User: I have a 77-residue minibinder designed against a bacterial DUF3842 family protein.

Target: MNTHTLKTICVIDGQGGGIGSTIIRKLKDRFGEDVEIVALGTNAIATAQMLKARANRGASGINAIVQTVRNADFIIGTIGIIMPHAMMGELTLEMAEAIALSPARKILLPLTQEKLDIVGLASTPLPQLVDELIERHGREFVSFK

Starting design: SRKIFKMSDEQAQKIVNDAVEIYKAKGYEEKDARDAISFIVDILKEGTDLDAKEVLQWLGNNADNLVRDYKKYVKSQ

Predicted starting complex, target first:
């Protein structure tokens, strides 16, 4: 059963916004205006870079992240976005909690600067990880609610 | 449908000036506001889905974060 409301994809990143920007650019290249992307930066510079990557909206900081993820359909970012104190401390405990508690589907890339080793995963470059994300989940992104 | 917008230099300067006045009203020093806002507008000037009003609204809603985050960025250079 179709809805006439687009699904909301929150892309969360910190530091310089590089990973989030790559995700958004590839999603927009593939889906154009069939996806609504909200860029959520832990800092304003990350958000601005993601807006430059053609996110539809952007906001920064703990209150923006906590409020926005409550109504998201998908949350995309690195595994660091659910790890308190990740991204050189920019990812607060309150942010990680709100992301984890959100009803949104979490689609997390296994990339991190943290001392973390996930047994059973092969190393895969960022562009290929985003291509795999689109292949596996892309149809879900463009279906109406 | 939305189009990708590239701001002219004149549009960018108007957004900066308008946002600076908003930040001053919130208690920020003009130089701190102008430096931070100009840096962000330079990023967005190359492209964004936001129009000029949406950029200005976003800048105004993020005043506390933007000045703080810019100052941290400058110190890290």
């Amino acid at each position: 059963m179709n809805t006439h409301t687009l699904k909301t994809i929150c892309v969360i990143d910190g530091q310089g916004g590089g990973i989030g920007s790559t995700i958004i650019r590839k999603l927009k290249d593939r889906f154009g205006e069939d996806v609504e992307i909200v860029a959520l930066g832990t800092n304003a510079i990350a958000t601005a870079q993601m807006l430059k990557a053609r996110a539809n909206r952007g906001a920064s900081g703990i209150n923006a992240i906590v409020q926005t993820v409550r109504n998201a359909d998908f949350i995309i970012g690195t595994i660091g976005i659910i790890m308190p104190h990740a991204m050189m401390g920019e990812l607060t405990l309150e942010m990680a909690e709100a992301i984890a508690l959100s009803p949104a589907r979490k689609i997390l890339l296994p990339l991190t600067q943290e001392k973390l080793d996930i047994v059973g995963l092969a190393s895969t470059p960022l562009p290929q990880l985003v291509d795999e994300l689109i292949e596996r989940h892309g149809r879900e992104f463009v279906s109406f609610k | 449908s939305r189009k990708i917008f590239k701001m002219s230099d004149e549009q960018a300067q108007k957004i900066v000036n308008d946002a600076v006045e908003i930040y001053k009203a919130k208690g920020y020093e003009e130089k701190d506001a102008r430096d931070a806002i100009s840096f962000i507008v330079d990023i967005l000037k190359e492209g964004t889905d936001l129009d000029a009003k949406e950029v200005l609204q976003w800048l105004g809603n993020n005043a506390d974060n933007l000045v703080r985050d810019y100052k941290k960025y400058v110190k890290s250079q």

How does it sit?

Reply: Its second and third helices lie against a target helix. Binder residues Phe39, Ile40, Ile43, Leu44, Leu50, Trp58, Leu66 and Tyr73 cover a nonpolar strip around the target's Ala44, Ile45, Ala48 and Leu51. The binder's Thr48, Trp58, Asn65 and Asp69 hydrogen-bond to the target backbone, and its Glu46 forms a salt bridge with target Lys52. All structures and outcomes here come from computational prediction, not laboratory measurement.

User: What happens on changing the binder's Asp69 to Tyr?

Reply: That is predicted to be very harmful. Asp69, in the third helix, rests against target Asn43 and hydrogen-bonds to the backbone of target Ala44. The tyrosine variant cannot be placed reliably, so its contacts are unknown. A bulky ring probably cannot stand in for the small carboxylate.

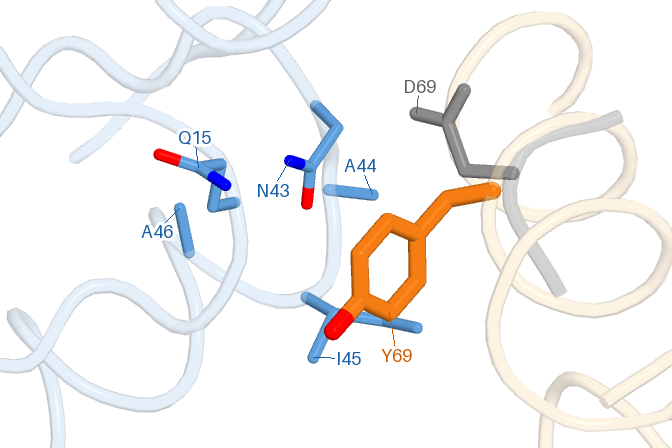
Asp69 to Tyr, overlaid on the earlier design's pose, with the old side chain gray, the new one orange, and target residues including Asn43, Ala44 and Ile45 blue. Dashes in these pictures mark polar contacts in a single prediction; the discussion ignores those that don't recur across predictions.

User: And Leu66 to Ile?

Reply: This mutation is expected to enhance affinity, and it is carried forward. Leucine in the third helix packs against target Ala44, whereas isoleucine only grazes it. The lighter contact does not itself explain the gain, though the different branching may let the helix settle more comfortably.

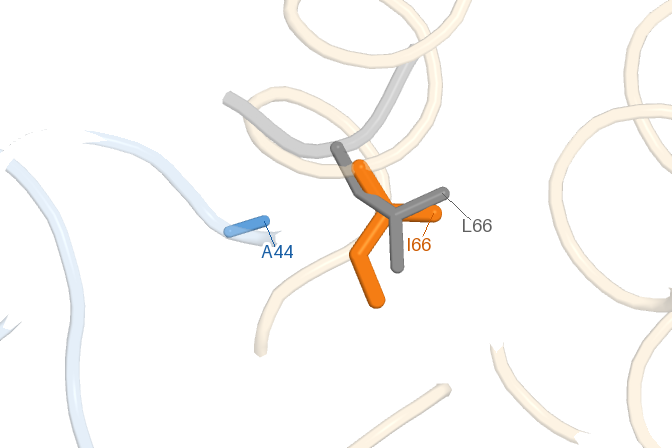
Leu66 to Ile, beside target Ala44.

User: With Ile66 in place, what about Asp69 to His?

Reply: Predicted affinity falls sharply, so Asp69 stays. Here the aspartate touches target Asn43 and Ala44 and keeps its backbone hydrogen bond, while the histidine variant has no dependable pose. Histidine can form hydrogen bonds too, which suggests that polarity is insufficient without aspartate's shape or charge.

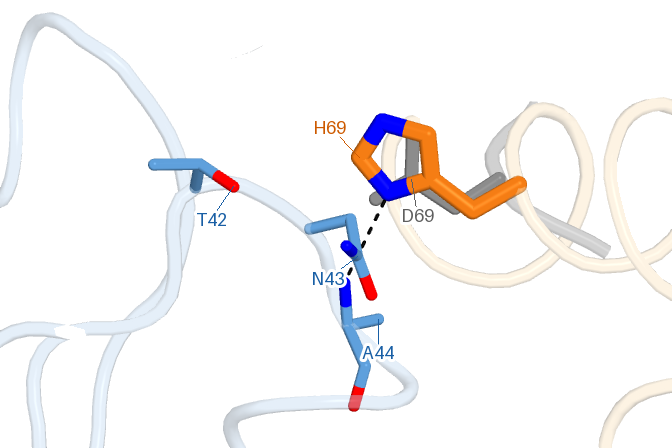
Asp69 to His, near target Thr42, Asn43 and Ala44.

User: How does Thr48 to Ile fare?

Reply: It is expected to reduce affinity greatly. Thr48 sits in the loop between the binder's second and third helices and hydrogen-bonds to the backbone of target Leu51. Isoleucine is similarly branched but larger, and has no hydroxyl. Either difference could matter, but the variant's placement is too uncertain to tell.

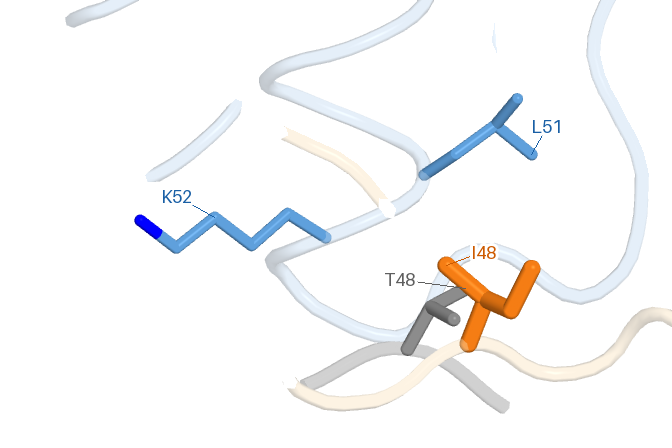
Thr48 to Ile, with target Leu51 and Lys52.

User: What about Thr48 to Tyr?

Reply: Tyrosine is also predicted to be very harmful. The hydrogen bond to target Leu51 gives way to glancing contacts with target Lys52 and Arg54. The binder's Glu46 gains packing against that lysine, but its Ile4 and Asp49 both lose theirs against the arginine. The ring seems to disturb how the loop sits.

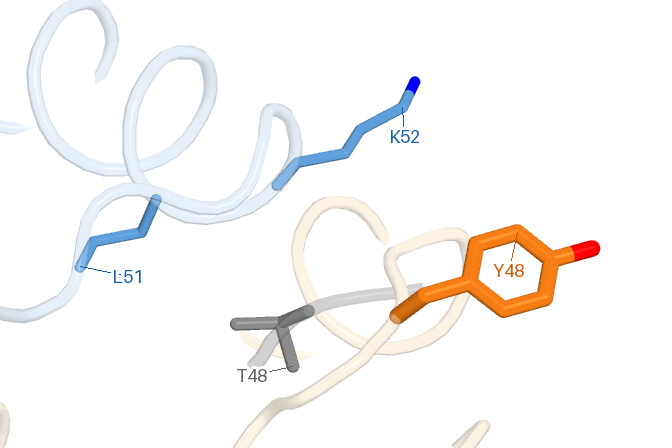
Thr48 to Tyr, with target Leu51 and Lys52.

User: What does Phe39 to Ser do?

Reply: A large loss of affinity is expected. Phe39, in the second helix, covers target Ile45, which serine hardly reaches. Binder Ile40 also loses its contact with Ile45, and binder Trp58 comes away from target Ala48, although Glu46 gains packing against target Lys52. A small polar group apparently leaves this hydrophobic patch poorly covered.

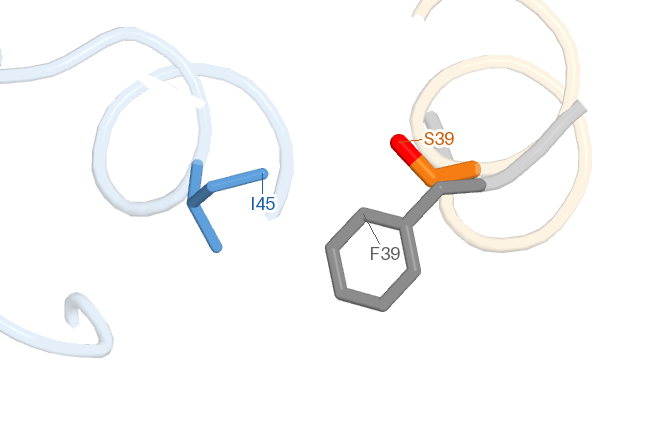
Phe39 to Ser, beside target Ile45.

User: And Gly47 to Trp?

Reply: The prediction is that it does severe harm. Gly47, in the binder's loop, only brushes target Lys52, and no trustworthy arrangement emerges with tryptophan. Glycine takes little room and allows backbone angles that other residues resist, so it may be needed for the turn.

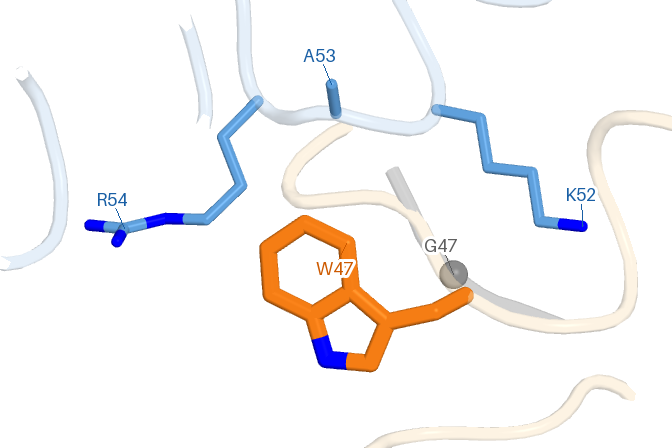
Gly47 to Trp, near target Lys52, Ala53 and Arg54.

User: What about Asp49 to Leu?

Reply: It is predicted to be very helpful, and joins Ile66 in the best design so far. In the loop, Asp49 packs against target Arg54 and forms a salt bridge with it, but also lies near the negative charge of target Glu33. Leucine rests against target Arg54 and Asn56. Removing the repulsion and adding nonpolar contact probably outweigh the lost salt bridge.

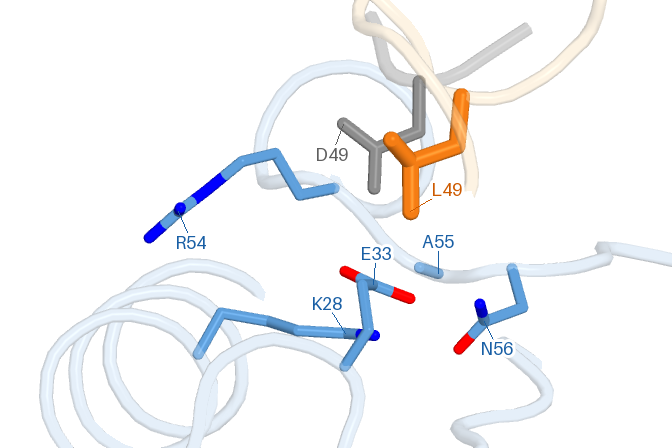
Asp49 to Leu, among target Lys28, Glu33, Arg54 and Asn56.

User: From that design, how does Leu49 to Val compare?

Reply: Valine is expected to reduce affinity substantially, so leucine remains. Leucine reaches both Arg54 and Asn56 on the target, while the shorter valine keeps only Asn56. Reach therefore seems to matter here along with nonpolar character.

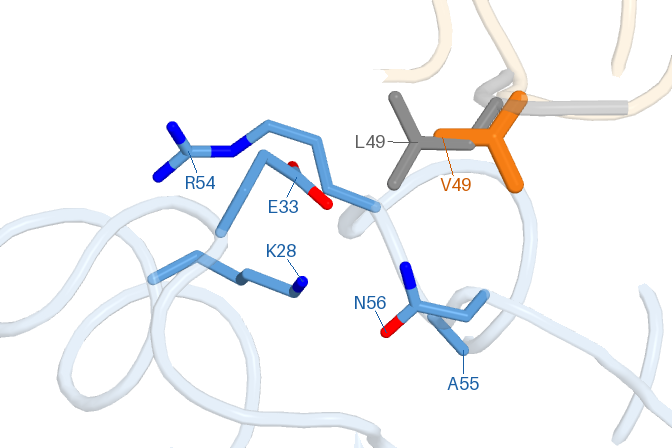
Leu49 to Val, among target Lys28, Glu33, Arg54 and Asn56.

User: What happens with Ile43 to Glu?

Reply: This one is predicted to be harmful. From the second helix, Ile43 lies against target Ala48, Gln49 and Lys52. Glutamate instead hydrogen-bonds to Gln49 and forms a salt bridge with Lys52, which binder Leu44 now also touches. However, binder Ile40 loses target Ile45, and binder Trp58 and Asn65 lose their hydrogen bonds to the target backbone. The new polar pairs apparently do not make up for a poorer overall fit.

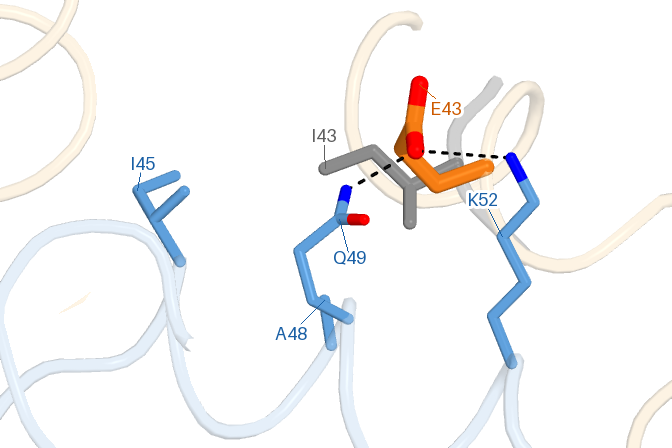
Ile43 to Glu, with target Ile45, Ala48, Gln49 and Lys52.

User: And Asp69 to Leu?

Reply: Expected affinity drops steeply. Leucine is close to aspartate in shape, but its side chain cannot hydrogen-bond to the backbone of target Ala44, and the variant's position on the target is unresolved. Taken with tyrosine and histidine, this suggests that the site beside target Asn43 favors a compact, negatively charged hydrogen-bond acceptor.

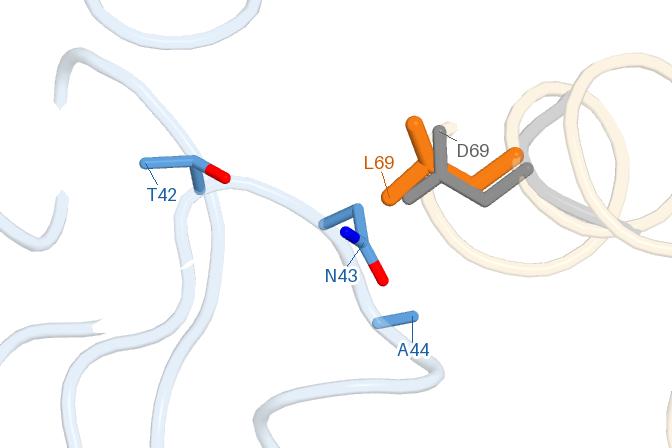
Asp69 to Leu, overlaid on the earlier design's pose, near target Thr42, Asn43 and Ala44.

User: How about Thr48 to Trp?

Reply: The mutation is predicted to be strongly harmful. In the best design so far, Thr48 makes only light contact with target Leu51. Tryptophan packs against that leucine, but binder Leu50 stops doing so, and binder Trp58 loses its hydrogen bond to the backbone of target Gly58. Threonine is favored here even without its earlier hydrogen bond, so bulk may be the problem shared by isoleucine, tyrosine and tryptophan.

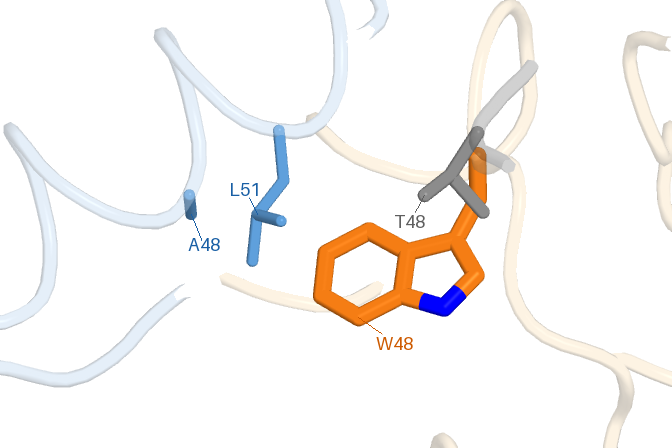
Thr48 to Trp, beside target Ala48 and Leu51.

User: What does Glu46 to Gln do?

Reply: It is predicted to be harmless, with no clear benefit, so Glu46 is retained. This second-helix glutamate only skims target Lys52 in the current design, and glutamine packs against it. The negative charge appears to contribute little, despite the salt bridge in the starting structure.

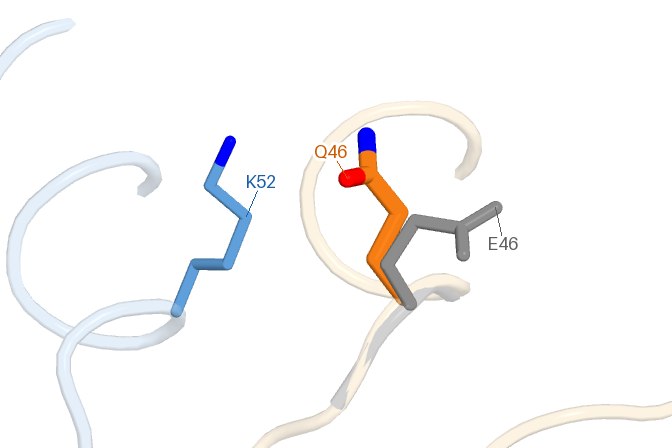
Glu46 to Gln, beside target Lys52.

User: And Leu49 to Glu?

Reply: Glutamate is expected to reduce affinity by a wide margin. Where leucine packs against target Arg54 and Asn56, glutamate keeps the Arg54 contact, forms salt bridges with target Lys28 and Arg54, and hydrogen-bonds to Asn56. Those contacts look attractive and do not explain the loss. Stripping water from a carboxylate may cost more than they return, and target Glu33 may disfavor the charge, as it seems to with aspartate.

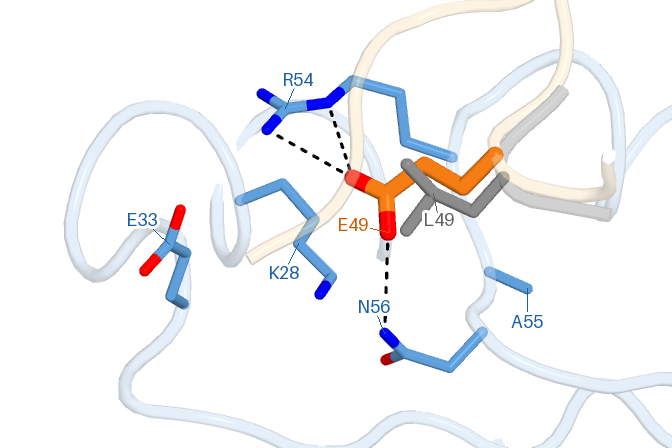
Leu49 to Glu, among target Lys28, Glu33, Arg54 and Asn56.

User: What about Asn62 to Glu?

Reply: That change is predicted to be helpful, and it is kept alongside Leu49 and Ile66. Asn62, in the third helix, scarcely meets target Ser60. Glutamate packs against target Ala59 and Ser60 and hydrogen-bonds to both the backbone and side chain of the serine. Binder Asn65 also gains packing there, while Ile66 and Asp69 lose theirs against target Ala44. The longer side chain probably brings its acceptor oxygens within reach of the serine.

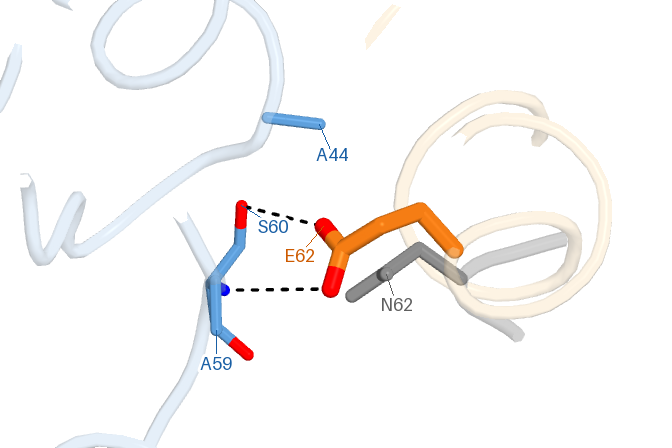
Asn62 to Glu, with target Ala44, Ala59 and Ser60.

User: How does Asn65 to Lys fare on that background?

Reply: Predicted affinity is essentially unchanged, and Asn65 stays. At this third-helix position, both residues touch target Ser60 and hydrogen-bond to its backbone. Keeping those contacts may be why the extra length and charge are tolerated.

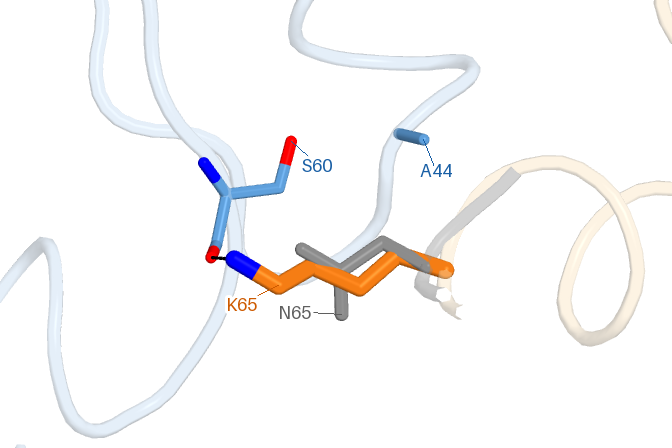
Asn65 to Lys, with target Ala44 and Ser60.

User: Which design is best overall?

Reply: The one combining Leu66 to Ile, Asp49 to Leu and Asn62 to Glu. It is expected to bind far better than the starting design, and its interface is modelled with confidence.

Its sequence is: SRKIFKMSDEQAQKIVNDAVEIYKAKGYEEKDARDAISFIVDILKEGTLLDAKEVLQWLGNEADNIVRDYKKYVKSQ

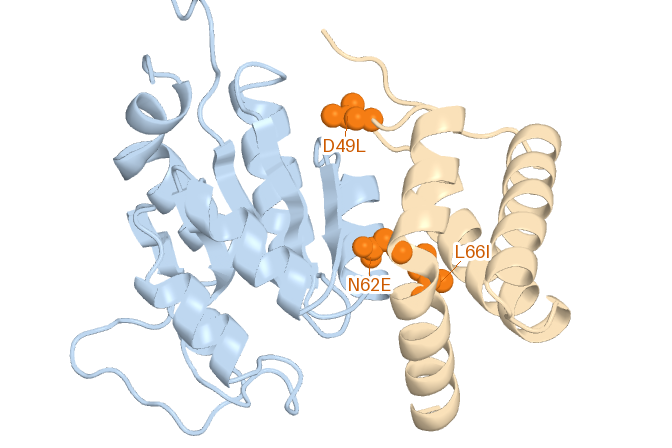
The whole final complex, with the target pale blue, the binder pale orange, and the changed side chains Leu49, Glu62 and Ile66 as orange spheres.

User: So what does this target want from a binder?

Reply: The predictions favor hydrophobic cover over the target's Ile45, Ala48 and Leu51, supplied by the binder's Phe39, Ile40, Ile43, Leu44, Leu50, Trp58 and Tyr73. Of these, only positions 39 and 43 are probed by mutation, and each prefers its nonpolar residue to the polar alternative. At binder position 49, a nonpolar side chain long enough to reach target Arg54 and Asn56 does best, and at 66 isoleucine is preferred to leucine.

Around that core, the predictions favor well-placed hydrogen bonds: binder Asp69 to the backbone of target Ala44, and binder Glu62 to target Ser60. Binder Trp58 and Asn65 add further bonds to the target backbone. There is some freedom at binder positions 46 and 65, which tolerate glutamine and lysine respectively.

The predictions argue against replacing the binder's Asp69 with a ring or a nonpolar group, adding bulk at Gly47 or Thr48, and shortening Leu49. They also disfavor acidic residues at binder positions 43 and 49, even where these form salt bridges.